The starting design was an 86-residue helical minibinder, modelled against photoactive yellow protein so that it covered both ends of the target chain and the surface beside them.

Target sequence: MEIIPFGSADLDNILAREPQRAEYLPFGAVLLDRTGTILKYNRAEGGIANRNPADVIGKNFFNEIAPCAKGKRFHGEFLRFHQTGQVNVMFDYKFAYKGANVGVKIHMKSQPDGQSCWLFVKRV

Starting binder sequence: NESEEEKKYNKKAVEMIAELKEKYKDNPKKFLIGLIQILGSMNRKNAEKVLRKAFPGLSEKDVKRLIKIFYKLYKYDVEELERLLQ

Here is the predicted structure of the unmutated complex.
Amino acid sequence: MEIIPFGSADLDNILAREPQRAEYLPFGAVLLDRTGTILKYNRAEGGIANRNPADVIGKNFFNEIAPCAKGKRFHGEFLRFHQTGQVNVMFDYKFAYKGANVGVKIHMKSQPDGQSCWLFVKRV
Amino acid sequence: NESEEEKKYNKKAVEMIAELKEKYKDNPKKFLIGLIQILGSMNRKNAEKVLRKAFPGLSEKDVKRLIKIFYKLYKYDVEELERLLQ
């Protein structure tokens, strides 16, 4: 078994071939459609956010699950993906998880078909 | 049901640590980096349970001390950790 580092260029291709590997990545992984509906949500992100991954599938990430993501930088980059089907950026952010602001590094990367977008989230 | 999901997650983490130990038995620095990634990514309560189960000889005090260290080291990229731990 090999640990996949945060920011790996090949991560989305690995997850396309072996989607179950997202579940146990050593950082948060959330897959969103073009409107922000959650398609996948892994165990590490659930641990950070204190949420059961199964309970959030099908809900809107921005409107129902993580309103703090409506901040200018995060939401602005997602709007580019919504409009163009394309995003690949890495930036620092703070999420308001219950009881604390948590510093994170975000890697937001659209899938090649432009219909979904990974959010990879690492606590810093 | 939450207890069962938590048990499954923790059991998988222990299995991943055992696999990592075997894979890197001749490279303890890479084993340590992998351990930091697994345990640093987990919430504290689960990380302590997993570390204790994976290393049953550790005291409760040592488990808590090591998890604090792993949380601090988790902030670094893997490449940075490789340089730091030479």

Along binder helix 1, E5 formed a salt bridge with target R43, Y9 lay against target Y24 and R43, and K12 also met Y24. Binder M16, E19 and K23 gathered around target M1. Helix 2 covered target I3 and P26, while binder Y74, K75 and Y76 held the target's last residues, K122 to V124.

All structures and outcomes described here came from computation, and none was measured. Each round made a change to the best design so far, called the parent, and was compared with it.

Round 1 made the change Y76N in a binder loop, where the tyrosine's backbone was hydrogen-bonded to target K122. The predicted effect was strongly negative. Asparagine kept that bond, so the contacts did not explain the loss. The large side chain may have supported the shape of the loop.

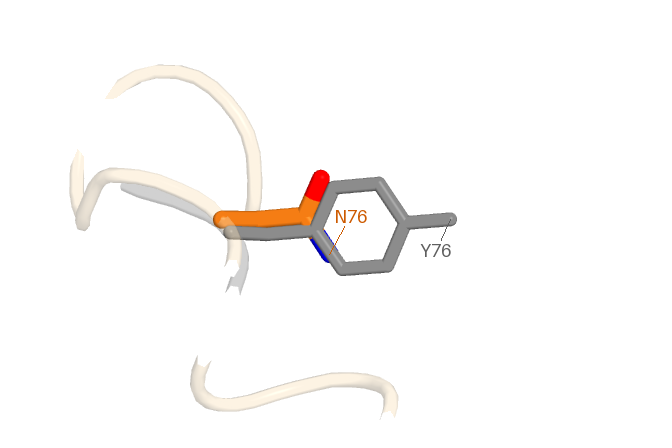
Binder change Y76N, with the old side chain in gray and the new in orange; target residues, blue in these close-ups, were too distant to be drawn here. Dashes in these pictures mark polar contacts in a single prediction; the description keeps to bonds found in a majority of the models.

Round 2 tried L32A in helix 2, at a leucine with no lasting contact with the target. The modelled interface deteriorated sharply. Alanine made no lasting contact either, and the salt bridge from binder E5 to target R43 disappeared. Leucine may have helped pack the binder's own helices, so that shortening it disturbed residues elsewhere.

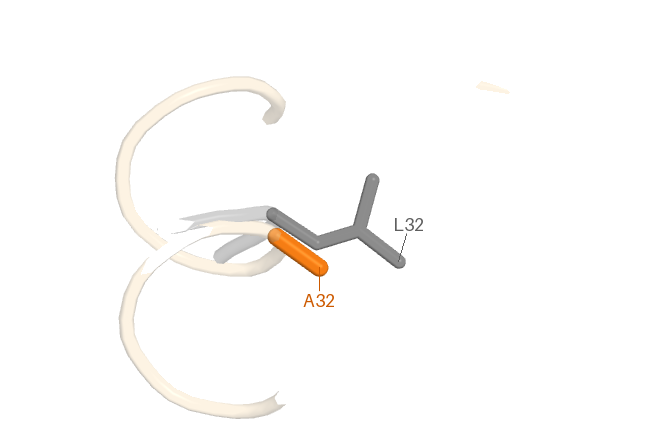
Binder change L32A, with no target residue near enough to show.

In round 3, Y9F removed the hydroxyl from the binder ring that rested on target Y24 and R43. This had a large negative predicted effect. Phenylalanine kept both neighbours, and binder E19 even gained a hydrogen bond to the backbone of target M1. The contacts left the result unexplained, although a polar tip may have suited a site next to an arginine.

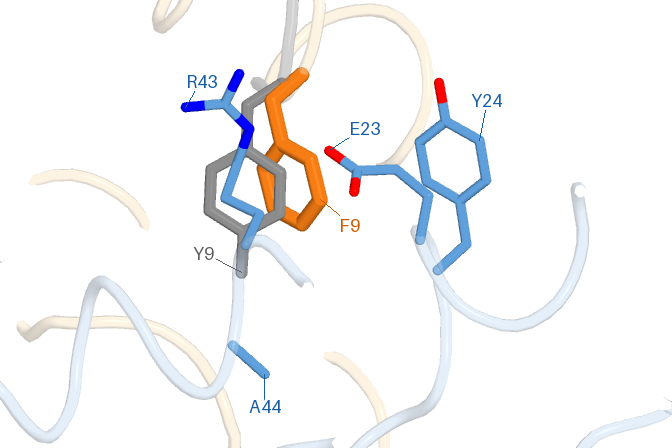
Binder change Y9F, with target E23, Y24, R43 and A44.

Round 4 introduced M16K in helix 1, replacing a methionine that lay against target M1. The modelled interface deteriorated severely, and the binder could no longer be placed on the target with confidence. A charged amine was probably a poor substitute where nonpolar side chains had met.

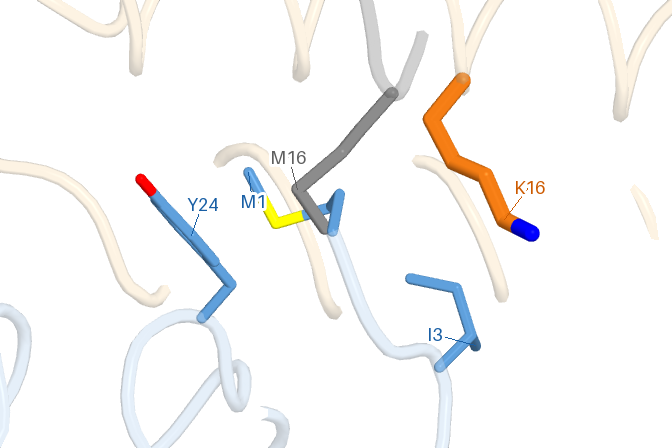
Binder change M16K, with target M1, I3 and Y24.

Round 5 tested Y71W in helix 4, where the tyrosine had no consistent target partner. The predicted effect was about neutral, and the starting design remained the parent. Tryptophan lay against target R123 and made a backbone hydrogen bond to it, showing that added contacts need not add up to a better design.

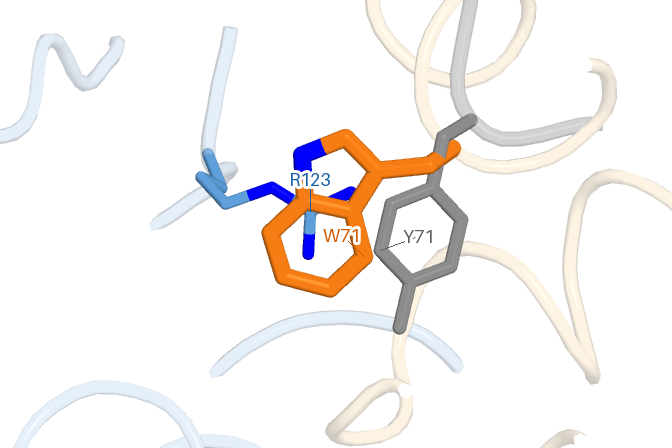
Binder change Y71W, with target R123.

Round 6 brought N43E to a binder loop, where the asparagine only grazed target G47. The modelled interface improved, and this variant became the parent. Glutamate settled against G47, while binder K12 gained contact with target M1 and binder E19 hydrogen-bonded to that residue's backbone. No salt bridge appeared for the new glutamate, so its longer reach, or a better seating of the whole binder, may have been what helped.

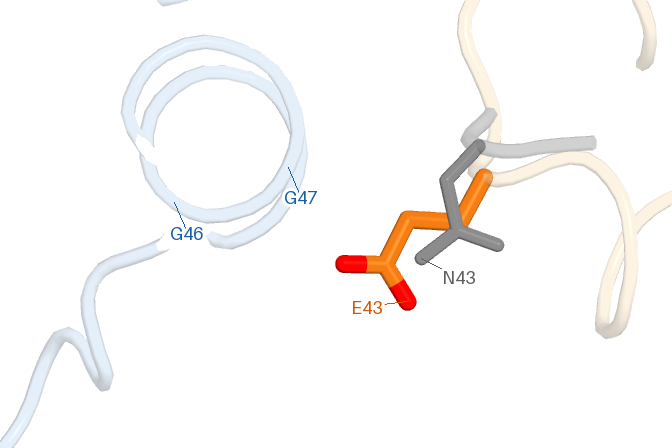
Binder change N43E, with target G46 and G47.

Round 7 applied Y71W to the new parent, in which the tyrosine brushed target R123. The modelled interface was essentially unchanged in quality, and the change was not kept. Tryptophan again added packing and a backbone hydrogen bond with R123. Any benefit may have been offset by the cost of fitting a larger ring.

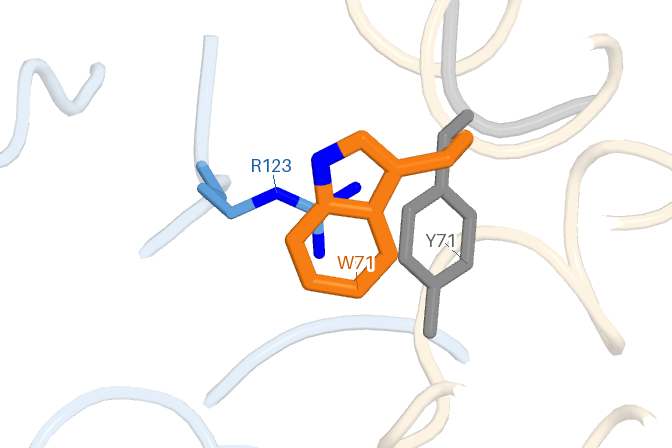
Binder change Y71W in the N43E background, with target R123.

Round 8 returned to L32A, with the leucine still making no regular target contact. The predicted effect was strongly negative, and this time no reliable binding arrangement emerged. Losses in both backgrounds supported the inference that this leucine served the binder's own structure.

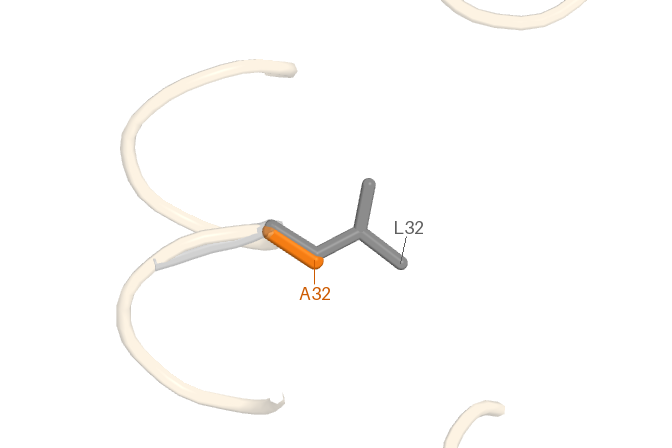
Binder change L32A, overlaid on the parent's pose, with no target residue near enough to show.

In round 9, Y76L put leucine at the loop position whose backbone bonded to target K122. The modelled interface deteriorated. That bond survived, but binder K12 lost its contact with target M1. Since neither asparagine nor leucine had stood in for tyrosine, the aromatic side chain probably mattered indirectly, in a way that hydrophobicity alone could not supply.

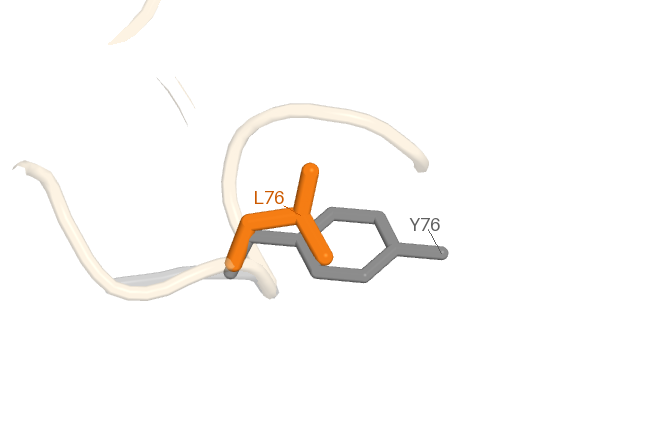
Binder change Y76L, with no target residue within drawing range.

Round 10 made the change K12Y, at a binder lysine lying against target M1 and Y24. A large negative effect was predicted. Tyrosine touched the same residues, so the contacts offered no clear cause. Lysine's flexibility or its positive charge may have suited the site better than a rigid, neutral ring.

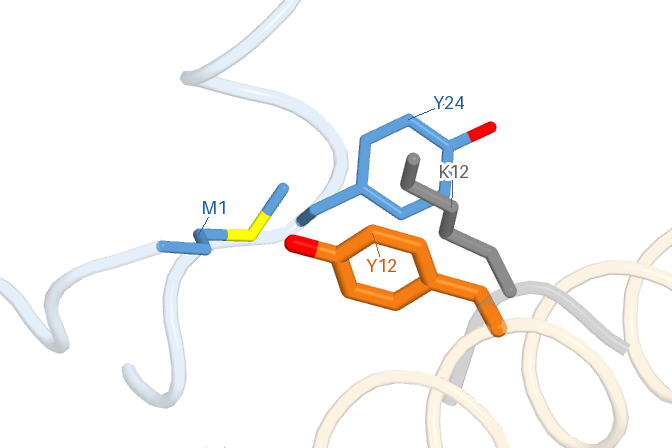
Binder change K12Y, with target M1 and Y24.

Round 11 tried E5Y near the start of helix 1, where the glutamate in this parent had only marginal contact with target R43. The predicted effect was negative. Yet tyrosine hydrogen-bonded to target E23 and lay against target R43 and P53. These gains may not have repaid the loss of an acidic residue, which could complement the arginine and stabilize the start of a helix.

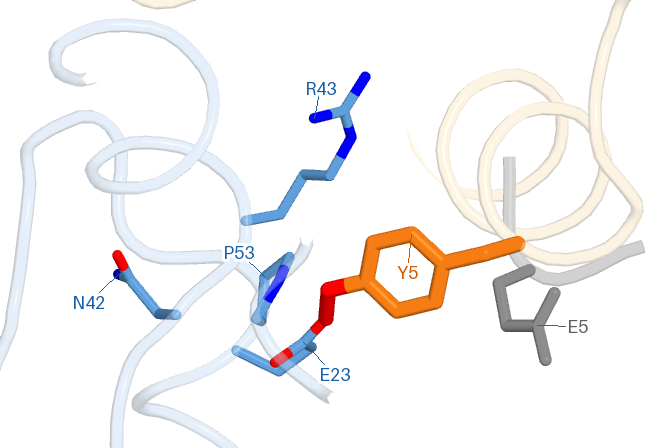
Binder change E5Y, with target E23, N42, R43 and P53.

Round 12 tested Y74W in helix 4. The tyrosine hydrogen-bonded to the backbone of target P26, and held target K122 through both packing and a backbone hydrogen bond. The modelled interface deteriorated greatly, leaving the binder's position uncertain. Tryptophan, wider and lacking the hydroxyl, probably could not reproduce this link between separate stretches of the target.

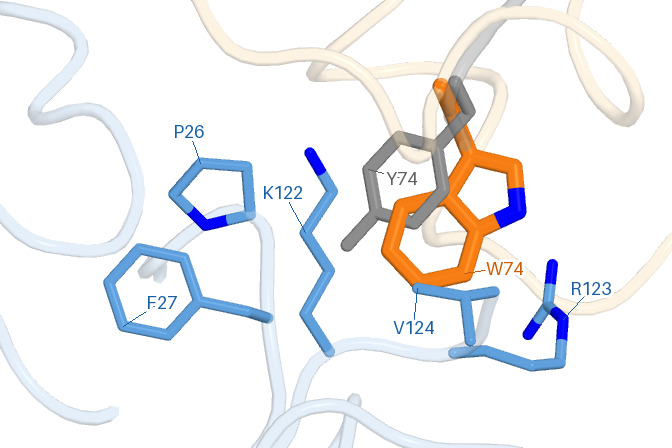
Binder change Y74W, overlaid on the parent's pose, with target P26, F27, K122, R123 and V124.

Round 13 moved one residue along to K75W, replacing a lysine that rested on target V124. The predicted effect was heavily negative, with no dependable placement of the binder. The bulky ring may have crowded the end of the target chain, where lysine's charge could also have complemented the terminal carboxylate.

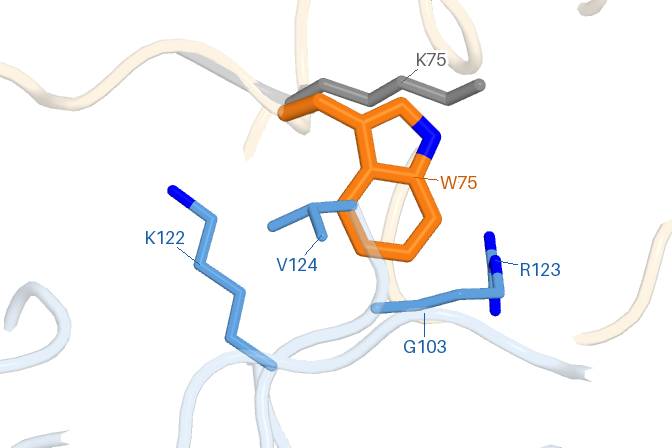
Binder change K75W, overlaid on the parent's pose, with target G103, K122, R123 and V124.

In round 14, A13K replaced a helix 1 alanine that had no persistent contact with the target. The predicted effect was positive, and the change was carried forward alongside N43E. Lysine lay against target Y24 and hydrogen-bonded to its backbone. It probably bridged a gap that alanine could not, offering a hydrocarbon stem for packing and an amine for a backbone carbonyl, without giving up an existing contact.

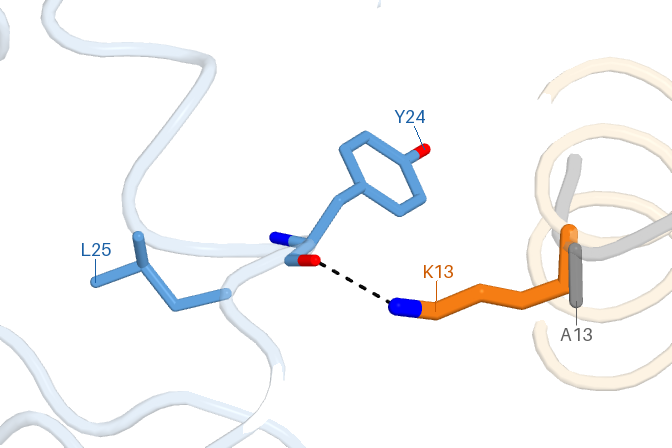
Binder change A13K, with target Y24 and L25.

Round 15 tried Y71W on this parent, whose tyrosine still only skimmed target R123. The modelled interface neither improved nor deteriorated appreciably, so tyrosine stayed. Tryptophan made its familiar packing and backbone bond with R123, and binder Y74 also reached that arginine, but binder E43 lost contact with target G47. The gains and the loss may have roughly cancelled.

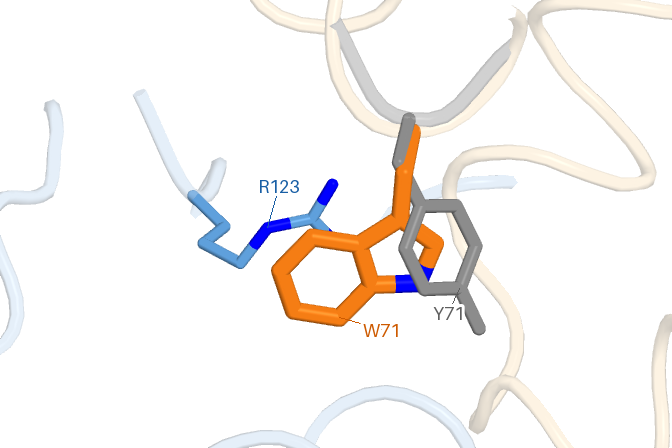
Binder change Y71W in the A13K and N43E background, with target R123.

Round 16 introduced S41Y in helix 2, where the serine sat against target P26. The modelled interface deteriorated badly, and no well-defined complex was obtained. The helix probably passed too close to the target there to leave room for an aromatic ring.

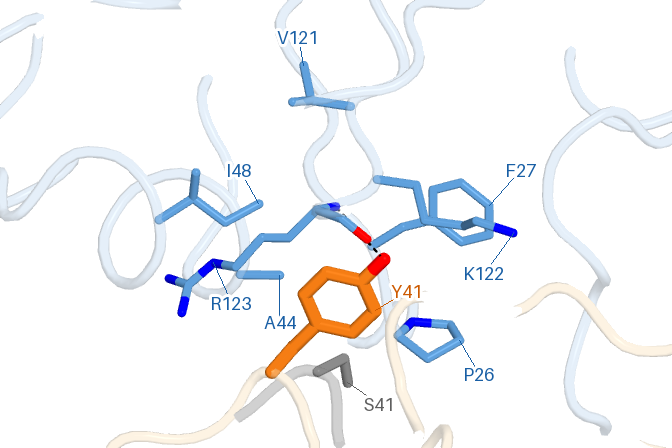
Binder change S41Y, with target P26, F27, A44, I48, V121, K122 and R123.

Round 17 made the change Y9Q, at a tyrosine that now touched target E23, Y24 and R43. The predicted effect was negative. Glutamine kept contact with Y24 and R43 and hydrogen-bonded to both the side chain and backbone of E23. Elsewhere, binder D77 gained a salt bridge with target K105 and binder V78 met target P5, but binder K13 lost its packing against target Y24. Taken with Y9F, this suggested that the position needed ring and polar tip together.

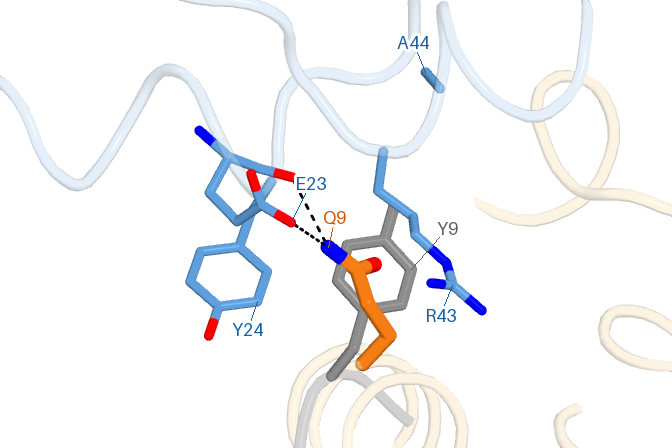
Binder change Y9Q, with target E23, Y24, R43 and A44.

Round 18 tested E4P at the beginning of helix 1, where the glutamate had no stable target contact. The predicted effect was roughly neutral, and the parent was retained. Proline did not engage the target either. It was probably tolerated because the first turn of a helix has little need for the backbone NH that proline lacks.

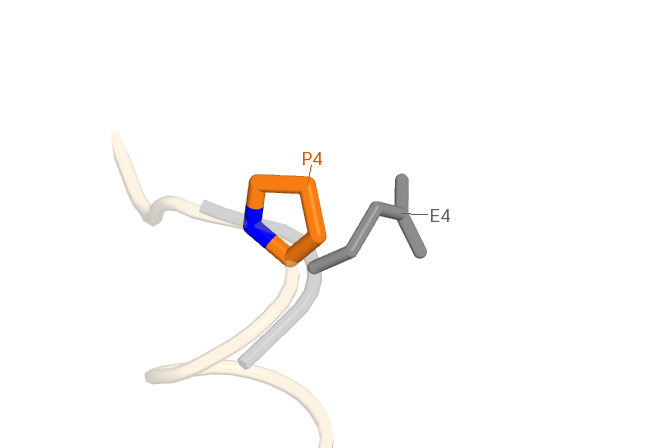
Binder change E4P, with no target residue close enough to appear.

The best design overall was the one from round 14, carrying A13K and N43E. Its modelled interface was greatly improved over the start and was predicted with confidence.

Final binder sequence: NESEEEKKYNKKKVEMIAELKEKYKDNPKKFLIGLIQILGSMERKNAEKVLRKAFPGLSEKDVKRLIKIFYKLYKYDVEELERLLQ

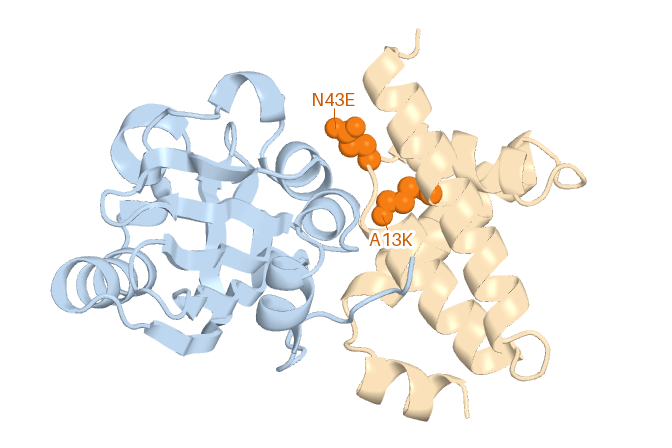
The whole final complex, with the target in pale blue, the binder in pale orange, and the side chains changed by A13K and N43E as orange spheres.

For this target, the predictions favored a binder that engaged both chain ends and the patch around target Y24 and P26. Target Y24 was best served by a tyrosine at binder position 9 and lysines at 12 and 13, the latter reaching its backbone. At the target's N-terminus, M1 was met by nonpolar binder M16 and a hydrogen bond from binder E19. Binder L20, Q37 and I38 covered target I3, and binder K23 paired with target E2, though these positions, like 19, were never varied.

At the target's C-terminus, the predictions favored binder Y74 linking target P26 to K122, binder K75 against target V124, and backbone hydrogen bonds from binder G40 and Y76 to target R123 and K122, respectively. They also favored a small residue at binder position 41 and a glutamate at 43 reaching target G47.

The binder changes to avoid, on these predictions, were new or larger rings at positions 5, 12, 41, 74 and 75, a positive charge at 16, and loss of either the ring or the hydroxyl at 9. Binder L32 and Y76 were also best left intact, although their side chains had no evident target partner. Extra contacts alone were a poor guide: the favored changes lengthened a short side chain to reach the target while preserving the main interactions already in place.